Side-chain substitutions in a nanobody against a CdiI immunity protein

Our target is a CdiI immunity protein domain-containing protein from Caproicibacter.

Target sequence: MRTLSEKAYLSMFYVIDAYYSVHPTDSVGSLLSDLSPFIFKDSISADPAAYDDFCDCFAKTAKGREVDDVDVGYQAAKSFLQFYNDEFGFELENLIRDFSYEDYKKAYHSLK

Starting nanobody, numbered sequentially along the chain: EVQLVESGGGLVQAGGSLRLSCVASGIDFEFFALAWYRQPPGNERDWVATISQSFTDLADSVKGRFTVSRDNAKNTLYLQMNSLEPEDTATYYCWDDRDEIWGQGTLVTVSS

Backbone model:
Amino acid sequence: MRTLSEKAYLSMFYVIDAYYSVHPTDSVGSLLSDLSPFIFKDSISADPAAYDDFCDCFAKTAKGREVDDVDVGYQAAKSFLQFYNDEFGFELENLIRDFSYEDYKKAYHSLK
Amino acid sequence: EVQLVESGGGLVQAGGSLRLSCVASGIDFEFFALAWYRQPPGNERDWVATISQSFTDLADSVKGRFTVSRDNAKNTLYLQMNSLEPEDTATYYCWDDRDEIWGQGTLVTVSS
């Protein structure tokens, strides 16, 4: 059973994955490699710092509350992408602009 | 109802090849990722390969020997295994990330 932060994180991952499938830029591809949730048993992200950074964004957006709210998850995802764009040199401006709310809702409500 | 059914396992000589199939029903086959894992006798399940909308990825131990693919029209995930080694002996499982569901597995035995 996934936690709320895990579900919000994976929803972000799947939106980025769908975006990359039609907009395959190197920046987004590198981001997806760091975010990949499939590689390690004991970390949801391939780069362990990525999930930790997302959880920080999620906690800030939820104001430290445990909130099952797709809009909180969506905003946390956009805040995370903006943070990575600004701090780590990922060039994510187009992804952030086009980050699909409809795909995010689809993922959020479908993930178990 | 979600179901995953693996097939294609068997006994093969070292250096040989096998193609595994996983037929999936009741899922959004294209949007969410599917993966192959394997469990060697007496060991934990290890990640082997993932396919998503945007990418395929393989564990370092199988890169260059295995290929993952899918046929969305048939709702089927494939694992092509070449240059098999005795260390590849395991039960191979497919995994549905959306539902967190495993198939029942298919046994691959590689003899020396």

All structures and binding outcomes here are computed predictions, and none is measured.

We begin with Thr50Tyr+Arg98Tyr, which is predicted to weaken binding greatly. In the starting binder, our first baseline, Thr50 in CDR2 rests against target Phe38, while Arg98 in CDR3 touches target Ser110 and hydrogen-bonds through its backbone to target Arg2 and Lys112. The variant has no reliable placement on the target, so we cannot see what either tyrosine does or divide the blame.

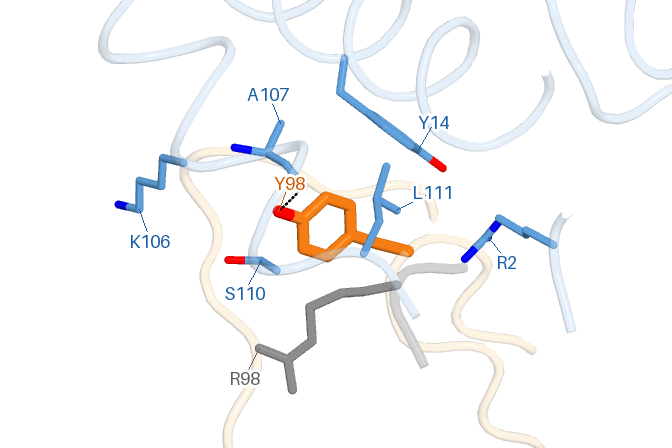
Arg98Tyr is shown near target Arg2, Tyr14 and Ser110, with the old side chain gray, the new one orange and target residues blue. The close-ups each come from a single predicted structure, whose polar contacts are dashed; the text counts only contacts that most of the models share.

Next, the Thr50Asp variant should bind the target far less tightly than the baseline. Again there is no trustworthy complex to inspect. Threonine lies against the ring of target Phe38, and a carboxylate there would probably give up water without finding a compensating partner. We keep the starting design.

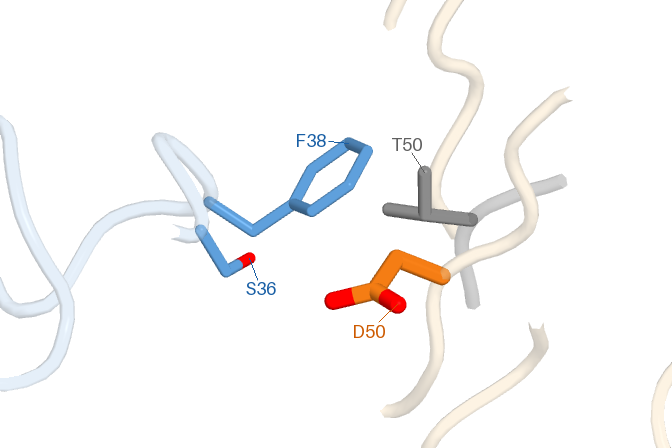
Thr50Asp is shown beside target Ser36 and Phe38.

In round three, Phe55Leu+Asp99Lys renders the modelled binder much stickier toward the target. In CDR2, leucine keeps phenylalanine's contact with target Phe13 and also reaches target Ser36. In CDR3, aspartate only grazes target Lys112, whereas lysine hydrogen-bonds to the backbone of target Ser110. CDR1 adjusts too, with the salt bridge to target Lys106 passing from binder Asp28 to Glu30. Either substitution could drive the gain, and both enter the new baseline.

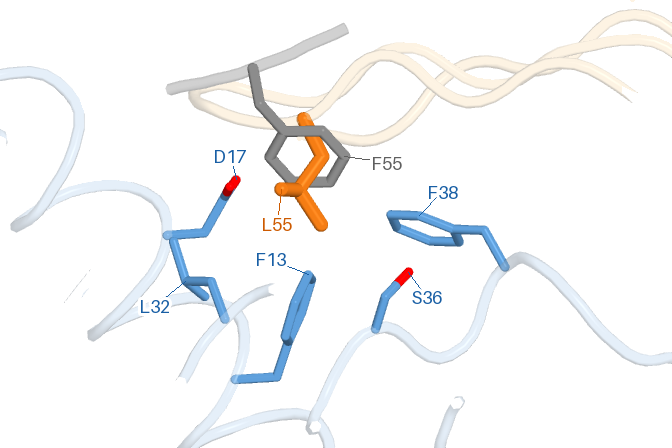
Phe55Leu is shown among target Phe13, Leu32, Ser36 and Phe38.

The Ser52Thr mutant, our fourth round, should bind less avidly than this baseline. Serine in CDR2 hydrogen-bonds to target Asp17 and sits against target Phe38. Threonine preserves the bond but leans on target Phe13 instead, and binder Trp47 also loses touch with target Phe38. One extra methyl group seems enough to disturb a close fit, so serine stays.

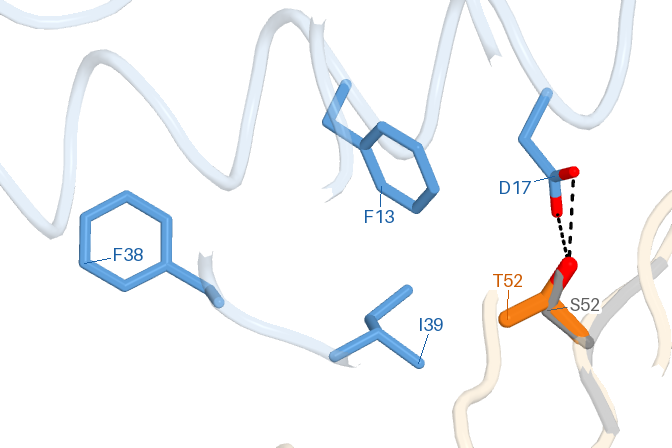
Ser52Thr is shown with target Phe13, Asp17 and Phe38.

In round five, Arg98Phe has essentially no effect on predicted binding. Arginine lies against target Tyr14 and Leu111 and hydrogen-bonds to target Ala107, Ser110 and Lys112. Phenylalanine gives up those bonds, but covers target Tyr14, Ala107, Ser110 and Leu111 and gains a backbone bond to target Arg2. The exchange appears roughly even, and the baseline is unchanged.

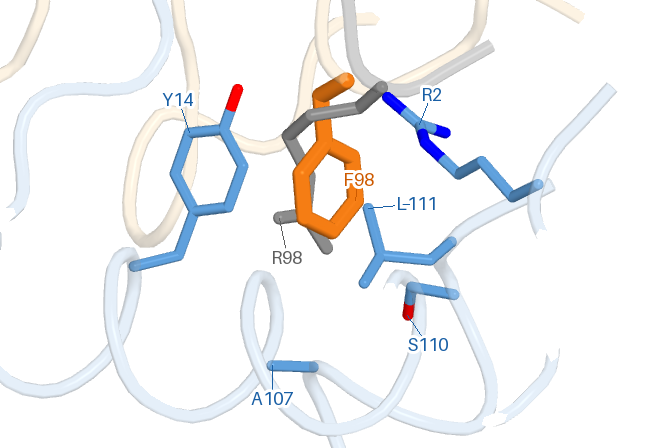
Arg98Phe is shown with target Tyr14, Ala107, Ser110 and Leu111.

Round six brings Thr50Tyr alone, and this variant should bind less tightly than the baseline. Like threonine, tyrosine touches target Phe38, and it adds a hydrogen bond to target Ser36. But binder Asp57 loses its own bond to that serine and its contact with target Ile39, while binder Ser52 leaves target Phe38. The large ring probably displaces its neighbors, and we set it aside.

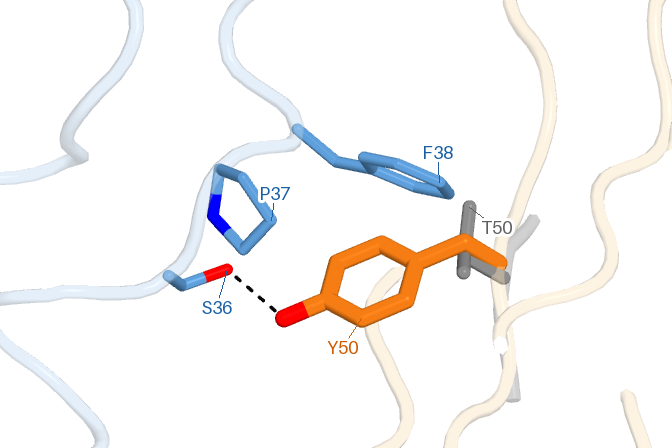
Thr50Tyr is shown next to target Ser36, Pro37 and Phe38.

In round seven, Ser52Asp is predicted to make the binder far less sticky. The variant cannot be positioned with confidence, so we reason from the baseline, where serine hydrogen-bonds to target Asp17. Aspartate would replace a hydrogen-bond donor with a negative charge facing another negative charge, making repulsion a likely cause.

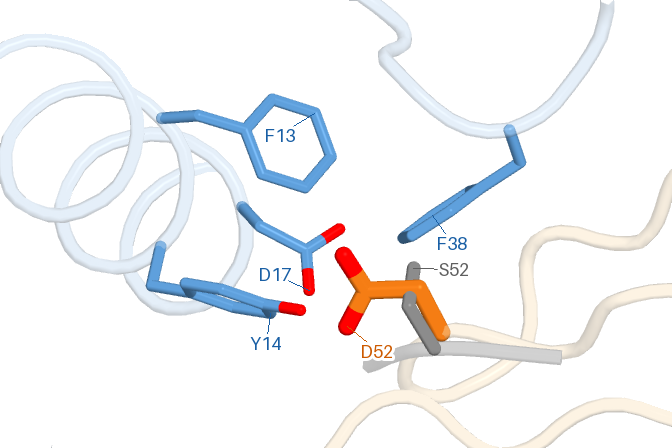
Ser52Asp is overlaid on the earlier design's pose, near target Phe13, Tyr14, Asp17 and Phe38.

The Asp97Arg mutant of round eight should bind much less avidly than the baseline. This CDR3 aspartate forms a salt bridge with target Arg2 and a hydrogen bond with target Tyr14. No dependable arrangement emerges for the mutant, but reversing the charge would presumably turn attraction into repulsion while adding bulk. Aspartate stays.

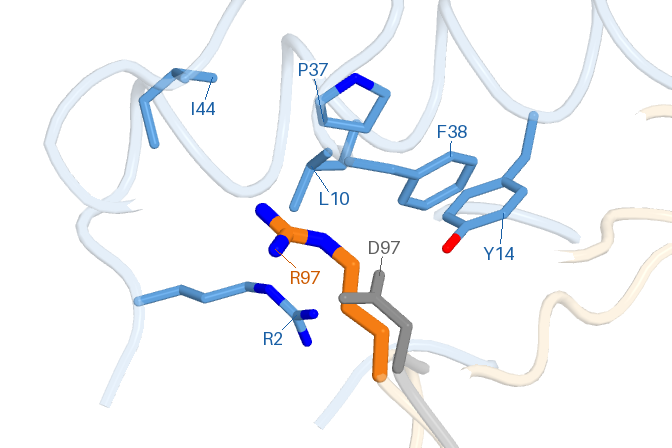
Asp97Arg is overlaid on the earlier design's pose, near target Arg2, Tyr14 and Phe38.

In round nine, Ser52Gly+Arg98Val sharply weakens computed binding. Glycine lacks serine's hydroxyl, loses the hydrogen bond to target Asp17 and only brushes target Phe38. Valine keeps the backbone bond to target Lys112 and sits against target Tyr14, Ser110 and Leu111, but lacks arginine's bonds to target Ala107 and Ser110. Both positions give something up, so this round alone cannot tell us which matters.

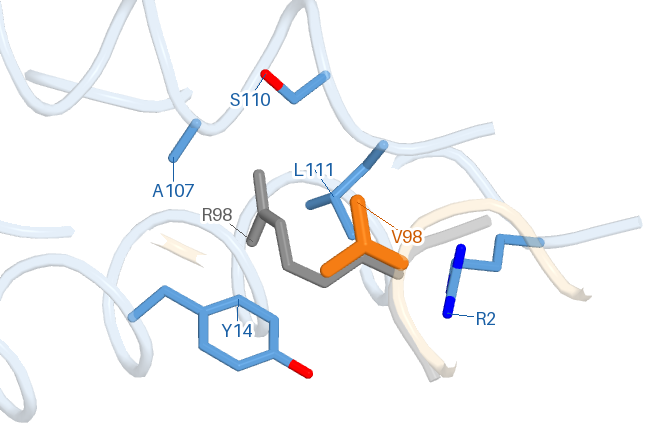
Arg98Val is shown with target Arg2, Tyr14, Ser110 and Leu111.

The Lys99Ser variant in round ten should bind less tightly than the baseline. Lysine reaches the backbone of target Ser110, whereas serine merely skims target Lys112. Reach and charge may both count, because Ser110 lies at the end of a target helix, where exposed carbonyls tend to welcome a positive group. We keep lysine.

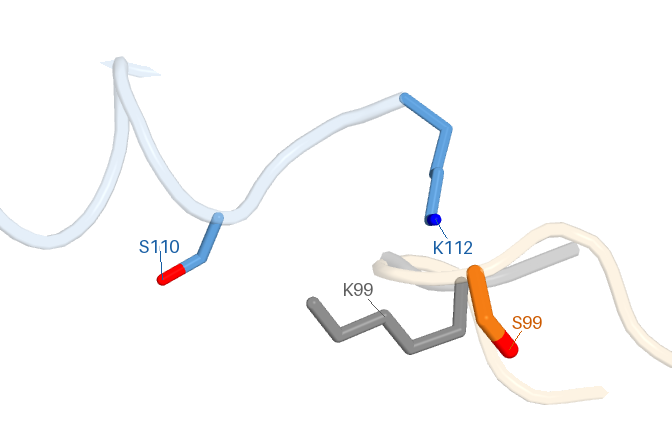
Lys99Ser is shown beside target Ser110 and Lys112.

In round eleven, Ser54Gly+Lys99Ile leaves the modelled binder much less sticky. Binder Ser54, in CDR2, hydrogen-bonds to the backbone of target Asp17 and Ser21 and nestles against target Tyr20. Glycine retains only the bond from its own backbone to target Asp17. Isoleucine, meanwhile, loses lysine's bond to target Ser110 and finds no lasting partner. Either loss could contribute, and neither substitution is kept.

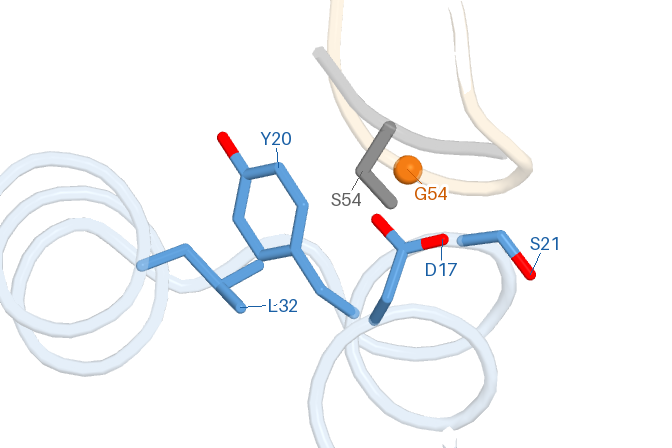
Ser54Gly is shown with target Asp17, Tyr20, Ser21 and Leu32.

The Glu30Tyr+Phe32Ala mutant, round twelve, should bind far less avidly than the baseline. In CDR1, glutamate forms a salt bridge with target Lys106, though it also sits near the like-charged target Asp103. Tyrosine leaves both and touches target Ala18. Phenylalanine makes only glancing contact in this baseline, as does alanine. The lost salt bridge may matter, or the missing ring may have supported the loop, but we cannot separate these possibilities.

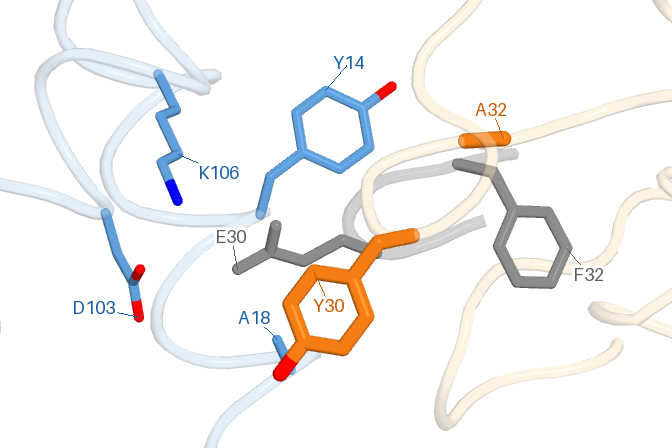
Glu30Tyr+Phe32Ala is shown with target Tyr14, Ala18, Asp103 and Lys106.

In round thirteen, Arg98Val on its own improves predicted binding and joins the baseline. Valine forgoes arginine's bonds to target Ala107 and Ser110, but fits against target Ser110 and Leu111, keeps the backbone bond to target Lys112 and adds one to target Arg2. Binder Phe32 settles onto target Tyr14 and Ala107, and binder Asp28 takes back the salt bridge to target Lys106. A compact side chain may let both loops seat better. Notice that round nine differs from this variant only by Ser52Gly, which places that loss on the glycine.

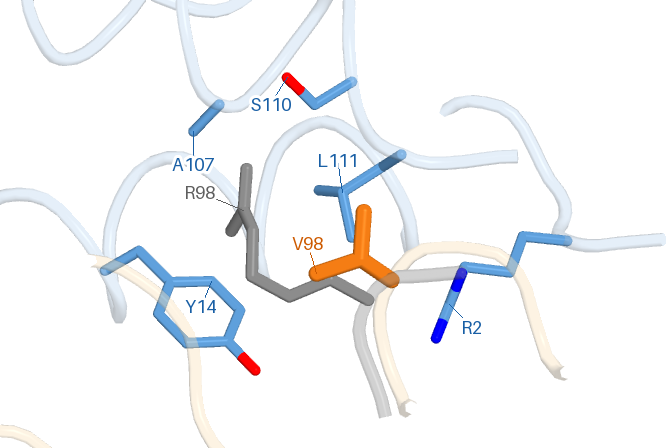
Arg98Val is shown among target Arg2, Tyr14, Ala107, Ser110 and Leu111.

In round fourteen, the Ser52Thr+Gln53Asn variant should bind much less tightly than the new baseline. Threonine here preserves serine's contacts with target Asp17 and Phe38. Next door in CDR2, the shorter asparagine keeps a backbone bond to target Asp17 but loses glutamine's contact with target Ala18 and its hydrogen bond to target Ser21. Binder Phe32 also lifts away from the target. Reduced reach may hurt, although threonine was already unfavorable alone.

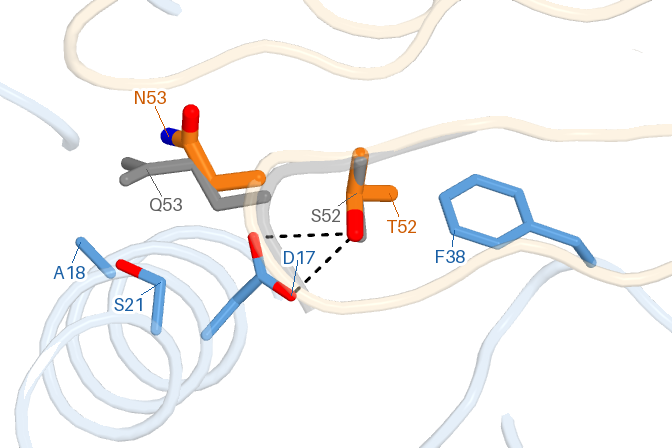
Ser52Thr+Gln53Asn is shown with target Asp17, Ala18, Ser21 and Phe38.

In round fifteen, Phe29Trp+Phe32Trp is expected to make the binder stickier, and both CDR1 substitutions are carried forward. The direct contacts do not explain this. Neither ring at position 29 touches the target consistently, and binder Trp32 only grazes target Tyr14 and Asp17, where phenylalanine lay against target Tyr14, Ala107 and Ser110. Binder Glu30 does regain its salt bridge with target Lys106, so the larger rings may act by reshaping the loop.

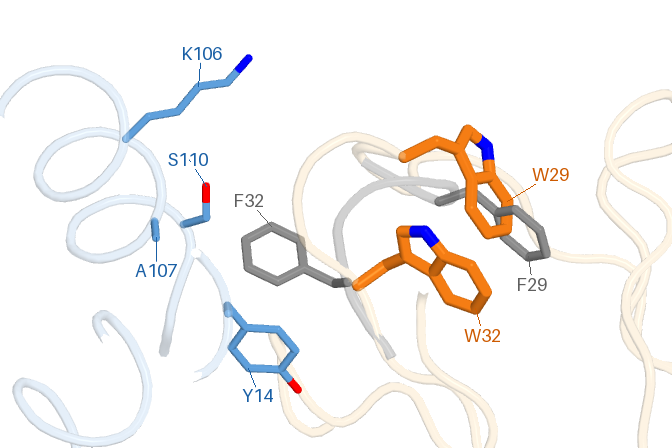
Phe29Trp+Phe32Trp is shown with target Tyr14, Lys106, Ala107 and Ser110.

The Leu55Asn mutant of round sixteen should bind less avidly than this baseline. By now, leucine sits among target Phe13, Leu32, Ser36 and Phe38, a mostly hydrophobic patch. Asparagine is similar in size but polar, and makes no persistent contact there. Binder Ser54 also loses its bonds to the target backbone. Leucine probably helps anchor CDR2, and we retain it.

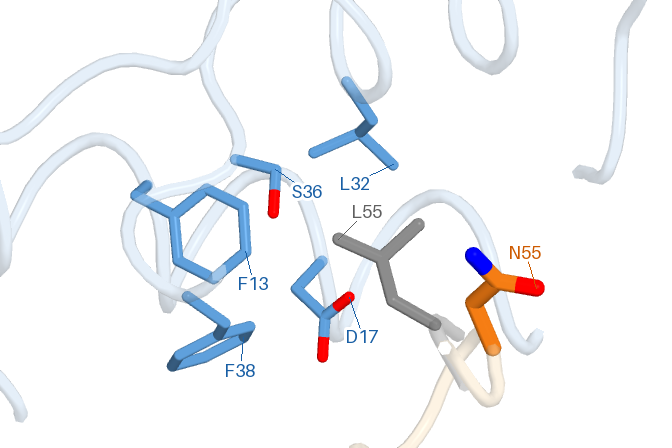
Leu55Asn is shown among target Phe13, Leu32, Ser36 and Phe38.

In round seventeen, Ser54Ala+Val98Lys weakens predicted binding. Alanine still touches target Asp17 and Tyr20, but without a hydroxyl it loses serine's bonds to the backbone of target Asp17 and Ser21. Lysine preserves valine's contacts and adds a hydrogen bond to target Ser110. The missing hydroxyl is a natural suspect, yet a long, charged side chain at 98 could also carry a cost, as arginine seems to. The baseline stands.

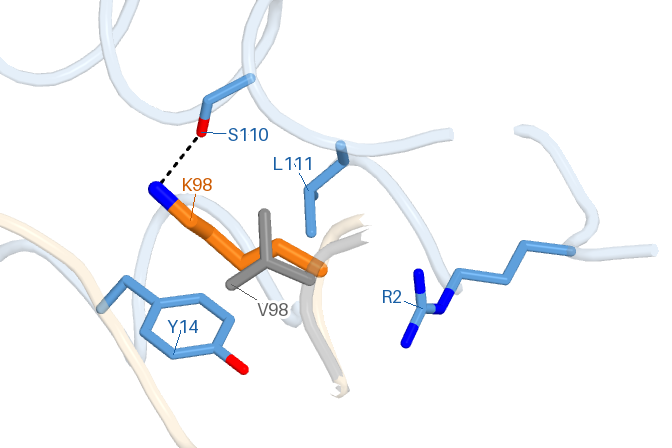
Val98Lys is shown with target Arg2, Tyr14, Ser110 and Leu111.

Round eighteen repeats Ser52Thr+Gln53Asn, now with the tryptophans present, and the variant should bind less tightly than the baseline. Threonine again keeps serine's contacts. Asparagine loses glutamine's contact with target Ala18 and its bond to target Ser21, but this time it still touches that serine and adds a hydrogen bond to target Asp17. That partial compensation may be why the penalty is milder than before.

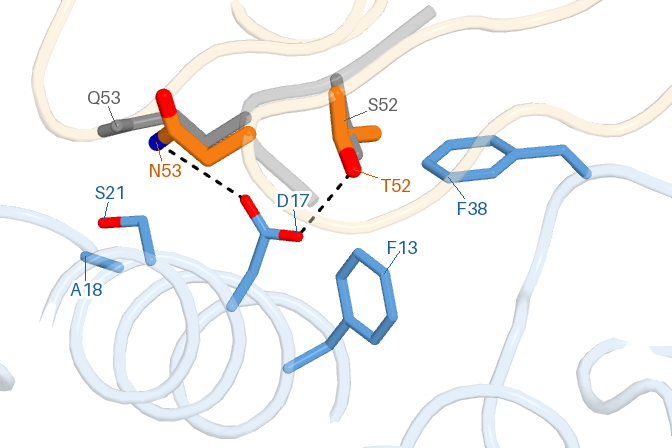
Ser52Thr+Gln53Asn is shown near target Phe13, Asp17, Ala18, Ser21 and Phe38.

In round nineteen, Ala33Ser+Ser52Met renders the modelled binder far less sticky. Alanine in CDR1 touches target Tyr14 and Phe38, while its replacement keeps only the tyrosine. Methionine lies against target Phe13 and Phe38 but gives up the hydrogen bond to target Asp17. That fits the sensitivity we have seen at position 52, although the new hydroxyl at 33 may share the blame.

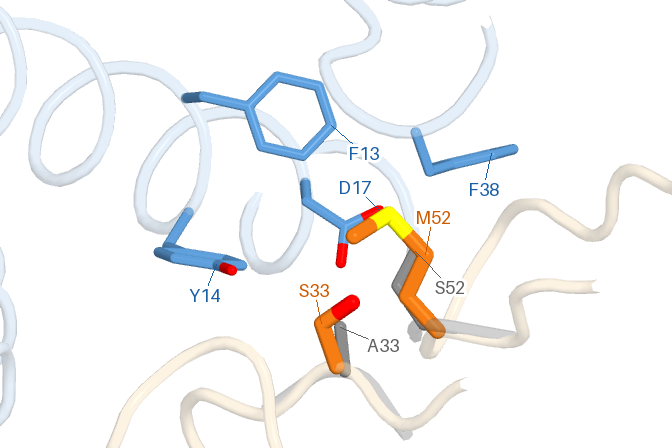
Ala33Ser+Ser52Met is shown with target Phe13, Tyr14, Asp17 and Phe38.

Our best design is therefore the one from round fifteen, carrying Phe29Trp+Phe32Trp+Phe55Leu+Arg98Val+Asp99Lys. Its interface is modelled with confidence, and it is predicted to bind far better than the starting nanobody.

Final sequence: EVQLVESGGGLVQAGGSLRLSCVASGIDWEFWALAWYRQPPGNERDWVATISQSLTDLADSVKGRFTVSRDNAKNTLYLQMNSLEPEDTATYYCWDDVKEIWGQGTLVTVSS

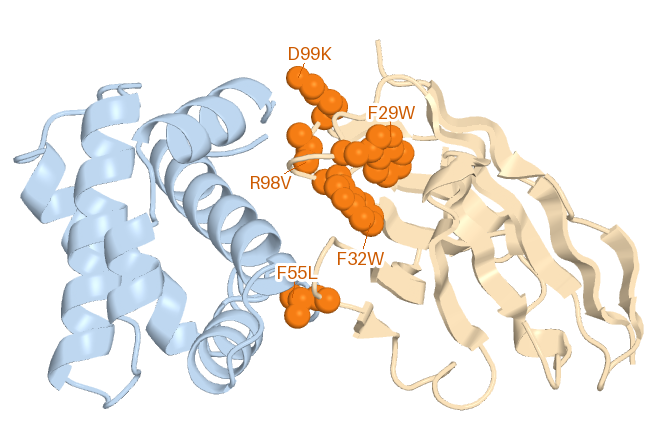
The whole final complex is shown with the target pale blue, the binder pale orange and the side chains that differ from the start as orange spheres.

So what does this target want from a binder? In CDR2, the predictions favor a closely fitted set of polar side chains around target Asp17 and Ser21. The clearest case is binder Ser52, small and able to donate a hydrogen bond, while the support for binder Gln53 and Ser54 comes from paired substitutions. Beside them, the models prefer a modest threonine at 50 against target Phe38 and a hydrophobic leucine at 55 on the patch around target Phe13.

In CDR3, they favor aspartate at 97 facing target Arg2 and Tyr14, compact valine at 98 with its backbone bonded to the target, and lysine at 99 reaching target Ser110. In CDR1, the favored design keeps binder Phe31 and Ala33 against target Tyr14 and acidic side chains near target Lys106, with tryptophans at 29 and 32 that were tested only together and may help indirectly.

The predictions argue against a negative charge at binder positions 50 or 52, a positive one at 97, extra bulk at 50, any tested departure from serine at 52, a polar replacement at 55 and a short side chain at 99. They also caution us against judging a substitution by its own hydrogen bonds, because what happens to its neighbors can matter just as much.